# Nanobody mutations against a DUF4177 domain-containing protein from unclassified Chloroflexota

Target sequence: MVIKQDYGILTYYPGSETWVITFVSTTKEQNLEHRATASAGGVQEAVLEVLRLLGERGWEVFQVDGYIERDYPVYHLRRAVR

Starting nanobody, numbered sequentially along the chain: EVQLVESGGGLVQPGGSLRLSCAASGFTDPLVNGAWFRQAPGKEREGVSGINTLLSSTYYADSVKGRFTISSDNAKNTVYLQMNSLRPEDTAVYYCARLNYWREGVLSPDDVDYWGKGTLVTVSS

The predicted pose of the binder on its target:
Amino acid sequence: MVIKQDYGILTYYPGSETWVITFVSTTKEQNLEHRATASAGGVQEAVLEVLRLLGERGWEVFQVDGYIERDYPVYHLRRAVR
Amino acid sequence: EVQLVESGGGLVQPGGSLRLSCAASGFTDPLVNGAWFRQAPGKEREGVSGINTLLSSTYYADSVKGRFTISSDNAKNTVYLQMNSLRPEDTAVYYCARLNYWREGVLSPDDVDYWGKGTLVTVSS
């Protein structure tokens, strides 16, 4: 039996007054651009909250890329379709 | 089959209220990105309000802030627009829409992948 997977990419970068956190996926139903004000814990708390919310919808991180050549990591997420 | 079905339109006097409903069906997940657009005669379709149920985020056009409230019932896969203090300028066909991409602070027809048929709202003495 073949289990189909949805795939998504979460990235983030600084905007003018906020951090911009994006999630783009093969489903498109949960594609988003979220603007977060950095808290005392920094942008990582905002990213973790988005990851937590995506987790509630069945997404899991399976790979993190790009640290050496990028300012910020790229998160790869998957979710079973069937 | 994916469908968005609006209801709740009608004729109302200035200062009155209406509640629009948009029932969504045929989606594999509950509707996450719902929105309302409107088009008055001779004008372009414009964004009115939107909701993202993942982020608990809402959008309102400046012209409707404080008068309109968007909400959702995820169990019924339905998005609502409560319209209070209606003005003649609110007269338009209102369209339910599903966004294929939620952008905070922006509501653009270019991000819509499904449109409803529209429901007419007339605000007139």
């Amino acid at each position: 039996m073949v289990i189909k997977q949805d795939y998504g990419i979460l990235t983030y970068y600084p905007g003018s007054e906020t951090w911009v956190i994006t999630f783009v996926s093969t489903t498109k139903e949960q594609n988003l651009e979220h603007r977060a004000t950095a808290s005392a814990g920094g942008v990582q708390e905002a990213v973790l909250e988005v990851l937590r919310l995506l987790g509630e919808r069945g997404w899991e991180v399976f790979q993190v890329d790009g640290y050496i050549e990028r300012d910020y990591p790229v998160y790869h997420l998957r979710r079973a379709v069937r | 089959e994916v469908q968005l079905v609006e209801s709740g339109g009608g004729l109302v006097q200035p200062g009155g209220s209406l509640r629009l409903s948009c029932a969504a069906s045929g989606f594999t997940d509950p509707l996450v990105n719902g929105a309302w657009f409107r088009q008055a005669p001779g004008k372009e379709r414009e964004g009115v309000s939107g909701i993202n149920t993942l982020l608990s985020s809402t959008y309102y056009a400046d012209s409707v802030k404080g008068r309109f409230t968007i909400s959702s019932d995820n169990a019924k896969n339905t998005v609502y627009l409560q319209m209070n203090s209606l003005r003649p300028e609110d007269t338009a066909v209102y369209y339910c829409a599903r966004l294929n991409y939620w952008r905070e602070g922006v509501l653009s027809p270019d991000d819509v992948d499904y449109w409803g048929k529209g429901t007419l709202v007339t605000v007139s003495s």

All structures and outcomes here were predicted by computation at the binding interface, and none was measured.

Design 1. D29T+V32Y changed CDR1 of the starting nanobody, the first parent. Binder D29 formed a salt bridge with target R79 but lay near the like-charged E29, while binder V32 grazed target E29, Q30 and R57. With these mutations, predicted affinity fell. No reliable binding pose emerged, possibly because the salt bridge was gone or tyrosine was too large for the site.

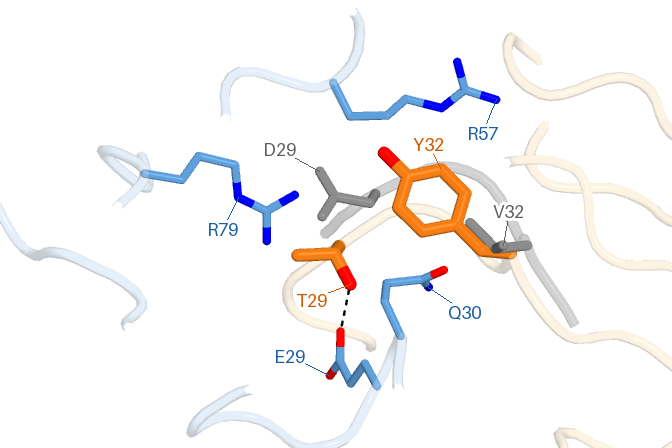
D29T+V32Y beside target E29, Q30, R57 and R79, with old side chains in gray, new ones in orange and target residues in blue. Dashes in these pictures mark polar contacts in a single prediction; the discussion ignores those that don't recur across predictions.

Design 2. Y101W+E104D changed CDR3. Binder Y101 lay against target V24, N31, L32 and E33, hydrogen-bonding to the L32 backbone, and binder E104 hydrogen-bonded along the target strand at E33, H34 and R35. The pair was predicted to enhance affinity and became the parent. W101 covered the same residues without the hydrogen bond, and D104 kept its bonds while adding contact with target R35. Binder R103 gained a salt bridge to target E33, and the binder T53 backbone bonded to target R57. A broader ring and a shorter acid may have seated the loop more snugly.

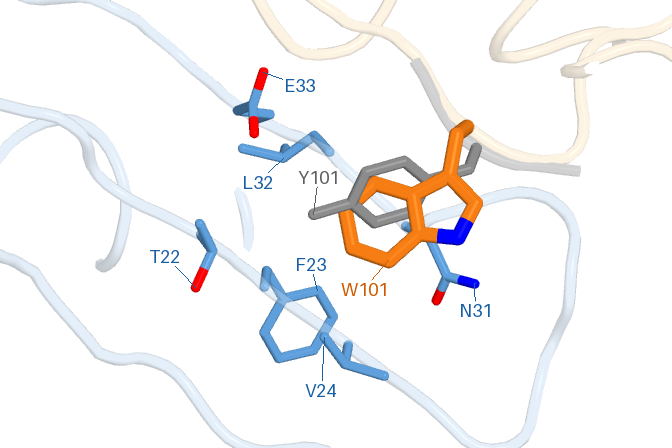
Y101W with target V24, N31, L32 and E33.

Design 3. N33D+L54P+D113T touched all three CDRs. Binder N33 hydrogen-bonded to the backbone of target E29, binder L54 rested on the target helix at L53, L54 and R57, and binder D113 brushed target K28. Binding was predicted to weaken greatly. The complex could not be modelled with confidence. Aspartate would bring negative charge close to target E29, and proline might distort CDR2.

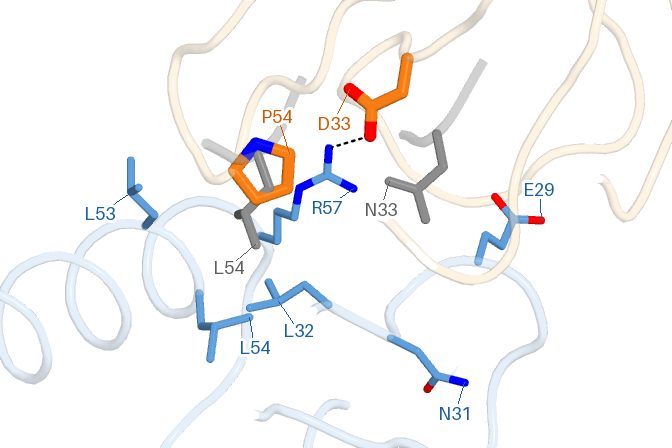
L54P+N33D with target E29, N31, L32, L53, L54 and R57.

Design 4. L54R+L99F+D113G replaced the binder's helix-facing leucine and two CDR3 residues that only skimmed target K28. With these introduced, predicted affinity dropped sharply. No dependable pose was found. Arginine would put a positive charge against the target's leucines and near its R57, a plausible cause that was not tested alone.

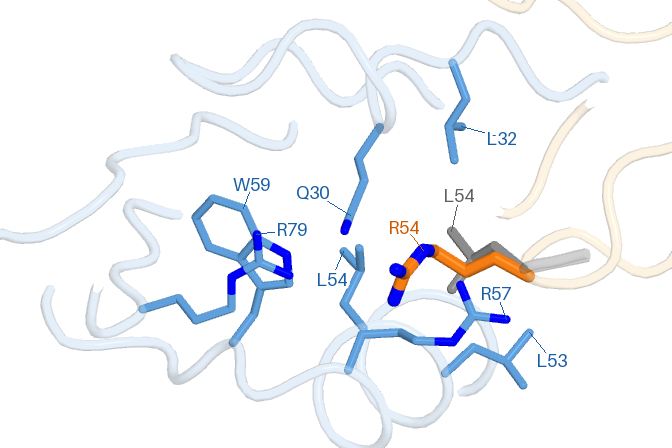
L54R laid onto the parent's pose, with target L32, L53, L54 and R57.

Design 5. In the parent for D29N+L55N+R98K, binder D29 bonded to target Q30 and formed salt bridges with R79 and R82. Binder L55 leaned on target H34, and binder R98 paired with target E29. The mutant was classed as strongly affinity-reducing in the prediction. Its placement was uncertain. Although similar in size to the originals, the new residues removed an acid beside the target's arginines and made a hydrophobic contact polar.

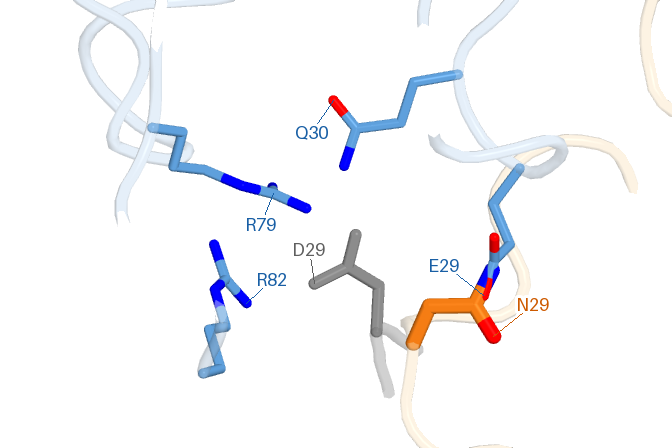
D29N laid onto the parent's pose, with target E29, Q30, R79 and R82.

Design 6. D29R+L54G reversed the binder charge facing target R79 and R82 and removed the side chain lying on the target helix. Binding was expected to be much weaker. The model settled on no convincing pose. Repulsion between arginines and loss of hydrophobic contact were both likely contributors.

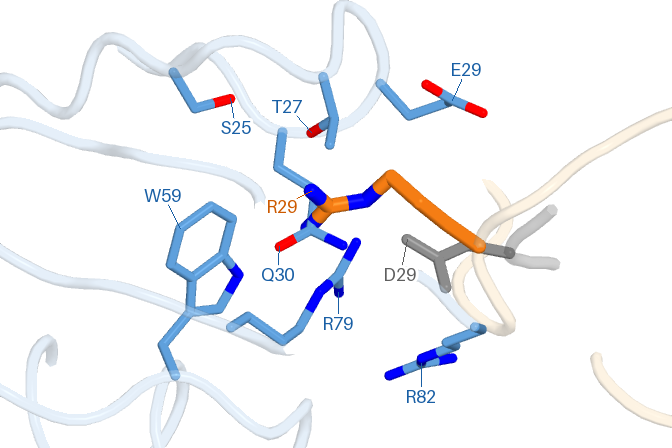
D29R laid onto the parent's pose, with target E29, Q30, R79 and R82.

Design 7. W101F+D104P+D110N altered CDR3, where binder W101 covered target V24 and N31 to E33, D104 bonded along target E33 to R35, and D110 had no stable contact. With these mutations, computed affinity fell steeply. F101 touched the same residues as tryptophan, but P104 only rested against target E33 and R35, and binder R103 lost some contact with E33. Proline has neither a backbone NH nor a carboxylate, which probably explained the missing hydrogen bonds. The smaller ring may also have contributed.

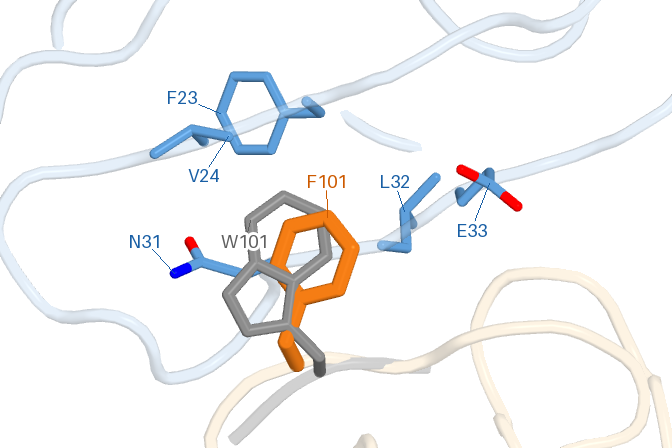
W101F with target F23, V24, N31, L32 and E33.

Design 8. F27L+T53R+L54F changed binder F27, which grazed target E29, binder T53, which hydrogen-bonded to target R57, and the neighboring helix contact, binder L54. The combination was predicted to reduce affinity. F54 kept the helix contacts and also reached target L32, but L27 and R53 made no lasting contact, and binder D29 lost its bonds to target Q30 and R79. The lost polar interactions apparently outweighed any benefit from the ring.

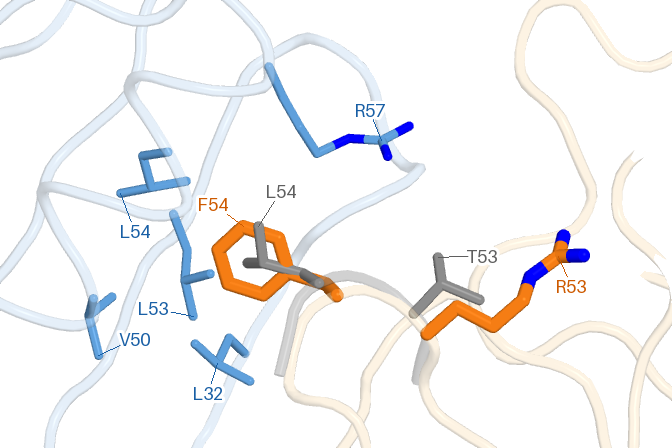
L54F+T53R with target L32, V50, L53, L54 and R57.

Design 9. T53K+L55Y+R103L replaced the binder residues that bonded to target R57, leaned on H34 and formed a salt bridge with E33, respectively. Binding was predicted to weaken markedly. No trustworthy pose was obtained. Lysine could repel target R57, tyrosine might crowd H34, and leucine could not pair with an acid.

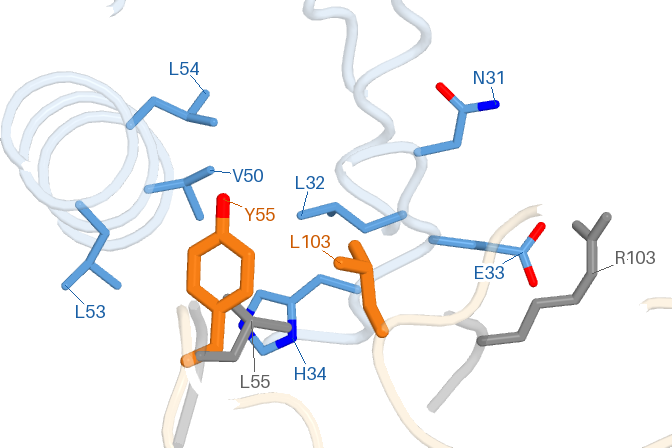
L55Y+R103L laid onto the parent's pose, with target L32, E33, H34 and nearby helix residues.

Design 10. P30D+L31I+L55V changed two binder CDR1 residues with no persistent target contact, along with the CDR2 leucine beside target H34. With these introduced, predicted affinity rose, and this design became the parent. D30 lightly touched target R57 and R82, the I31 backbone bonded to R57, and V55 contacted both target L32 and H34. The binder N100 backbone also bonded to target N31. An acid near the target's arginines and a compact hydrophobe on its strand may have made up for the losses, which included binder R98's salt bridge to target E29 and some CDR2 contact with R57.

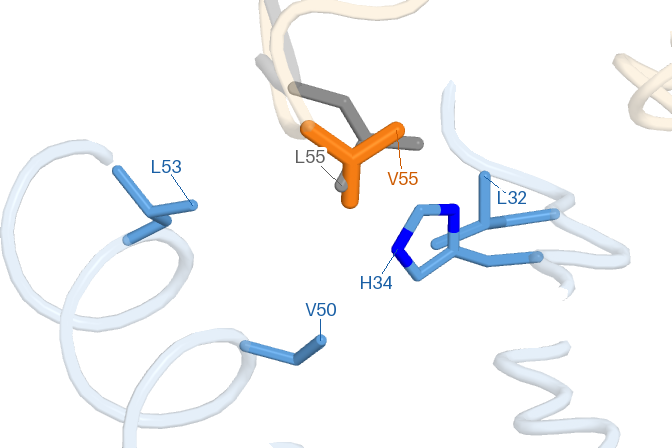
L55V with target L32, H34, V50 and L53.

Design 11. T53E+W101N+W102R replaced binder T53, hydrogen-bonded to target R57, and both CDR3 tryptophans. Binder W101 covered the surface around target V24, while W102 lay on target L32 and paired its backbone with N31 and E33. The prediction classed the mutant as severely affinity-reducing. It had no well-defined pose. Exchanging both rings for polar side chains probably removed too much hydrophobic contact, whatever glutamate offered target R57.

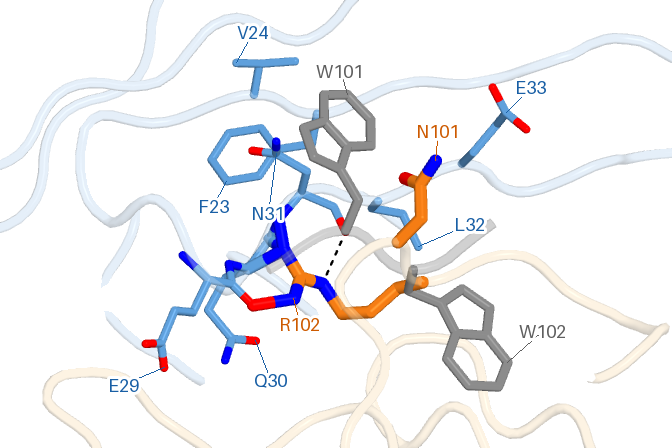
W101N+W102R with target V24 and E29 to E33.

Design 12. I31L+S57W+W101L changed binder I31, whose backbone bonded to target R57, binder S57, at the edge of target H34, and the tryptophan over target V24 and L32. Binding was expected to weaken substantially. The binder could not be placed reliably. Leucine may have been too small to replace the ring at 101, and the new tryptophan may have crowded target H34.

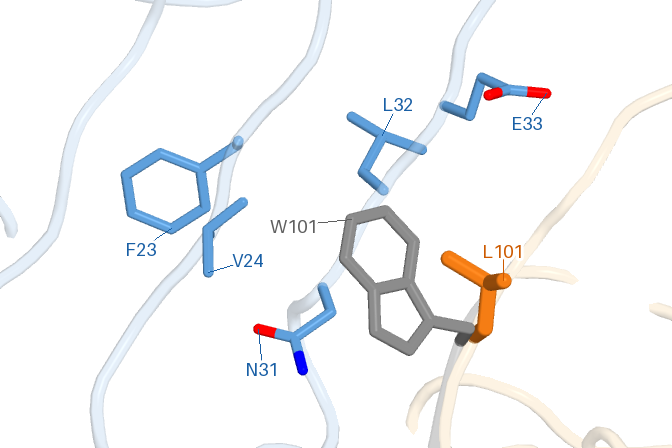
W101L laid onto the parent's pose, with target F23, V24, N31, L32 and E33.

Design 13. I31H+V55A replaced the same binder isoleucine and trimmed the valine touching target L32 and H34. With this pair, modelled affinity fell a long way. No credible pose resulted. Alanine would cover less of the target strand, and histidine might have shifted CDR1 near target R57.

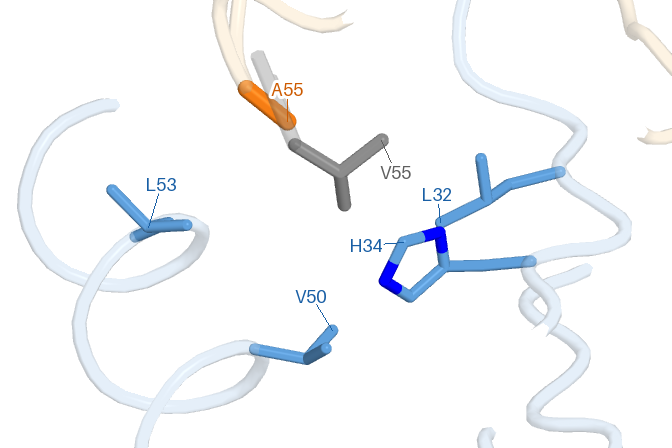
V55A laid onto the parent's pose, with target L32, H34, V50 and L53.

Design 14. T28D+W102F changed binder T28, which brushed target R82, and binder W102, which lay on target L32 with its backbone paired to N31 and E33. The pair was predicted to enhance affinity and was carried forward as the parent. F102 preserved the tryptophan's contacts, while D28 met target T27 and formed a salt bridge with R79. Binder D30 gained salt bridges to target R79 and R82, as binder D29 gave up its link to R79 and the I31 backbone lost its bond to target R57. Better charge pairing in CDR1 was a likely reason, although neither mutation was tested alone.

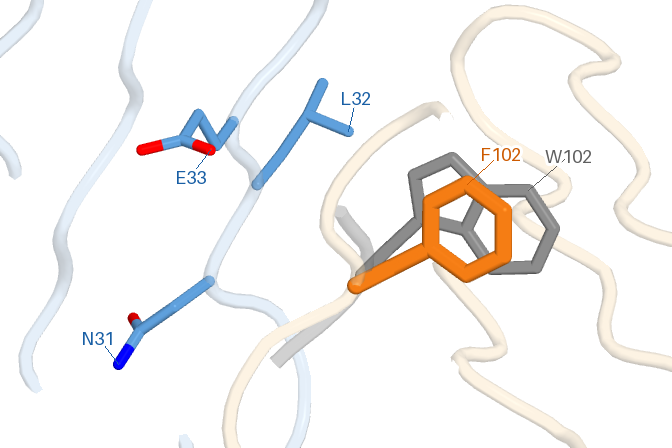
W102F with target N31, L32 and E33.

Design 15. D30P+W101F restored the binder's original proline in place of an aspartate that engaged target R57, R79 and R82, and shrank the ring over target V24 and L32. Binding was predicted to become far weaker. P30 held no steady contact, whereas F101 touched the same residues as before. Binder D29 regained target R79 but sat near the like-charged E29. The lost acid offered the clearest explanation, though a cost from the smaller ring could not be excluded.

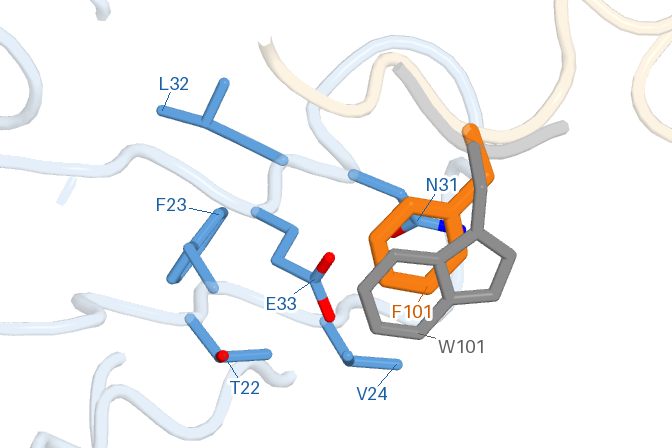
W101F with target T22, F23, V24, N31, L32 and E33.

Design 16. T53S+W101F+F102M changed binder T53, whose backbone bonded to target R57, and both aromatic residues on the target strand around L32. With these introduced, predicted affinity declined steeply. The pose was unresolved. A smaller ring beside a flexible methionine may have left CDR3 without a firm surface to set against the target.

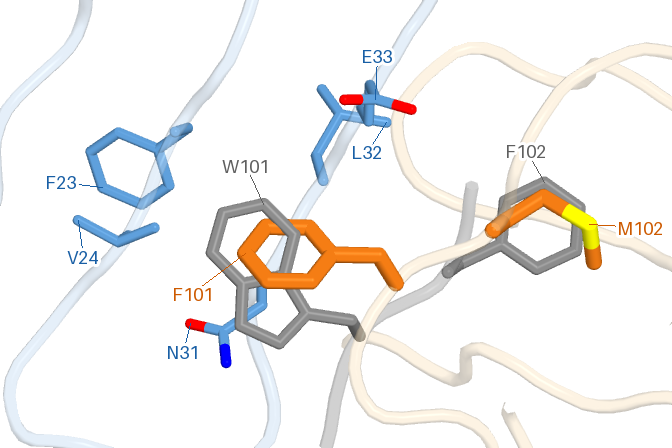
W101F+F102M with target F23, V24, N31, L32 and E33.

Design 17. F27M+D30E+F102E altered binder F27, marginally touching target E29, binder D30, paired with the target's arginines, and binder F102, lying on target L32. The mutant was computed to be strongly affinity-reducing. No reliable complex was predicted. E102 would set a charge against the target leucine and near E33, so the result said little about whether the longer acid at 30 was tolerable.

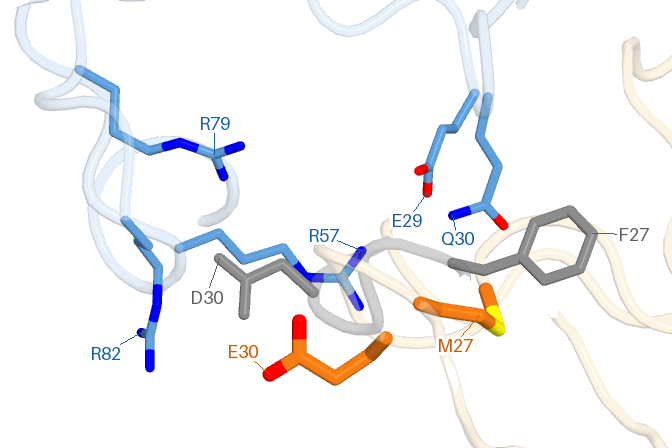
D30E+F27M with target E29, Q30, R57, R79 and R82.

Design 18. N100Y+F102N changed two binder residues whose backbones paired with the target strand, N100 at N31 and F102 at N31 and E33. The phenylalanine also covered target L32. Binding was predicted to weaken greatly. Y100 only grazed target K28 and N31, N102 kept just the backbone link to E33, and binder D30 lost its salt bridge to target R79. Side chains apparently helped hold the backbone pairing in place, and a ring at 100 did not substitute for one at 102.

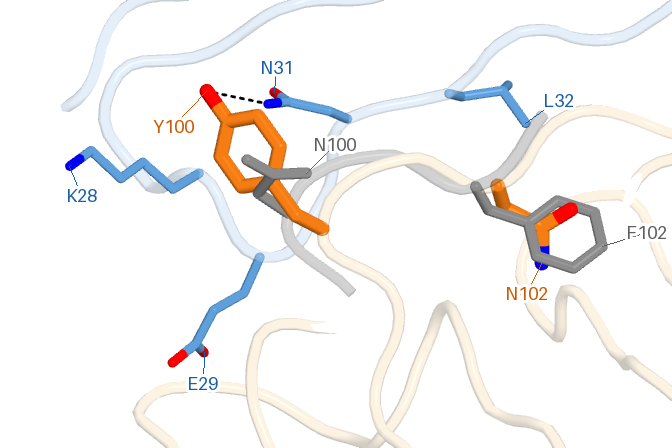
F102N+N100Y with target K28, E29, N31 and L32.

Design 19. I31G+F102W+D104I changed binder I31, now against target Q30 and R57, binder F102, on target L32, and binder D104, bonded along target E33 to R35. With these mutations, predicted affinity fell sharply. G31 lost contact, I104 merely touched target H34, and W102 kept the phenylalanine's interactions. Since earlier parents had carried W102, the losses at 31 and 104 were the likelier causes.

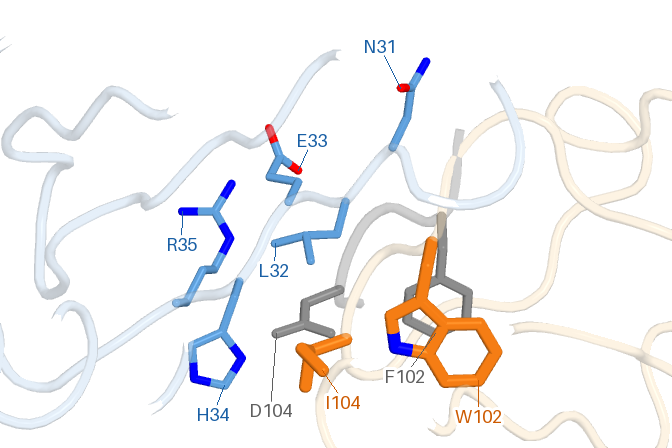
F102W+D104I with target N31, L32, E33, H34 and R35.

The best design overall was design 14, which carried T28D+P30D+L31I+L55V+Y101W+W102F+E104D. It had a confidently modelled interface and was predicted to bind far better than the starting nanobody.

Final sequence: EVQLVESGGGLVQPGGSLRLSCAASGFDDDIVNGAWFRQAPGKEREGVSGINTLVSSTYYADSVKGRFTISSDNAKNTVYLQMNSLRPEDTAVYYCARLNWFRDGVLSPDDVDYWGKGTLVTVSS

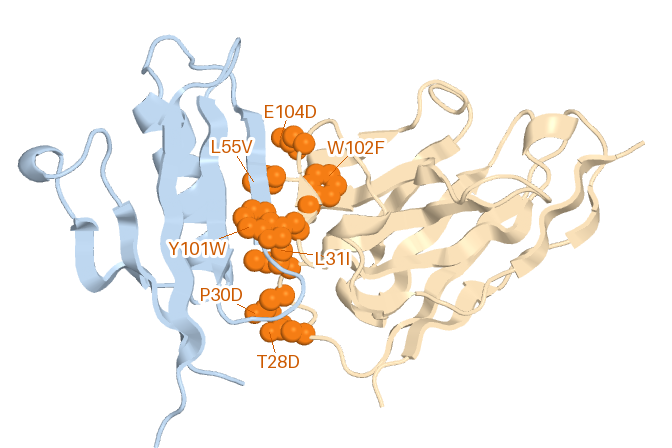
The final complex, with the target in pale blue, the binder in pale orange and side chains that differ from the start as orange spheres.

The predictions favored a CDR3 that paired its backbone with the target strand from N31 to R35. On the binder, this went with tryptophan at 101 over target V24 and L32, phenylalanine or tryptophan at 102, arginine at 103 opposite target E33, and aspartate at 104 bonding to target H34 and R35. Asparagine at binder 100 extended the pairing. Every design with a smaller residue than tryptophan replacing W101, a nonaromatic residue at 102 or no acid at 104 fared much worse.

Around target R57, R79 and R82, the predictions favored an acidic CDR1, with aspartates at binder 28 and 30 and isoleucine at 31 against target Q30 and R57. Binder D29 was never replaced with a gain. In CDR2 they favored threonine at 53 beside target R57, leucine at 54 on the target helix, and valine at 55 against target L32 and H34.

The changes to avoid, by these predictions, were positive charges facing the target's arginines, polar or very small residues at the hydrophobic contacts, and proline at binder 30, 54 or 104. Every design combined mutations, so these preferences for individual positions remained inferences.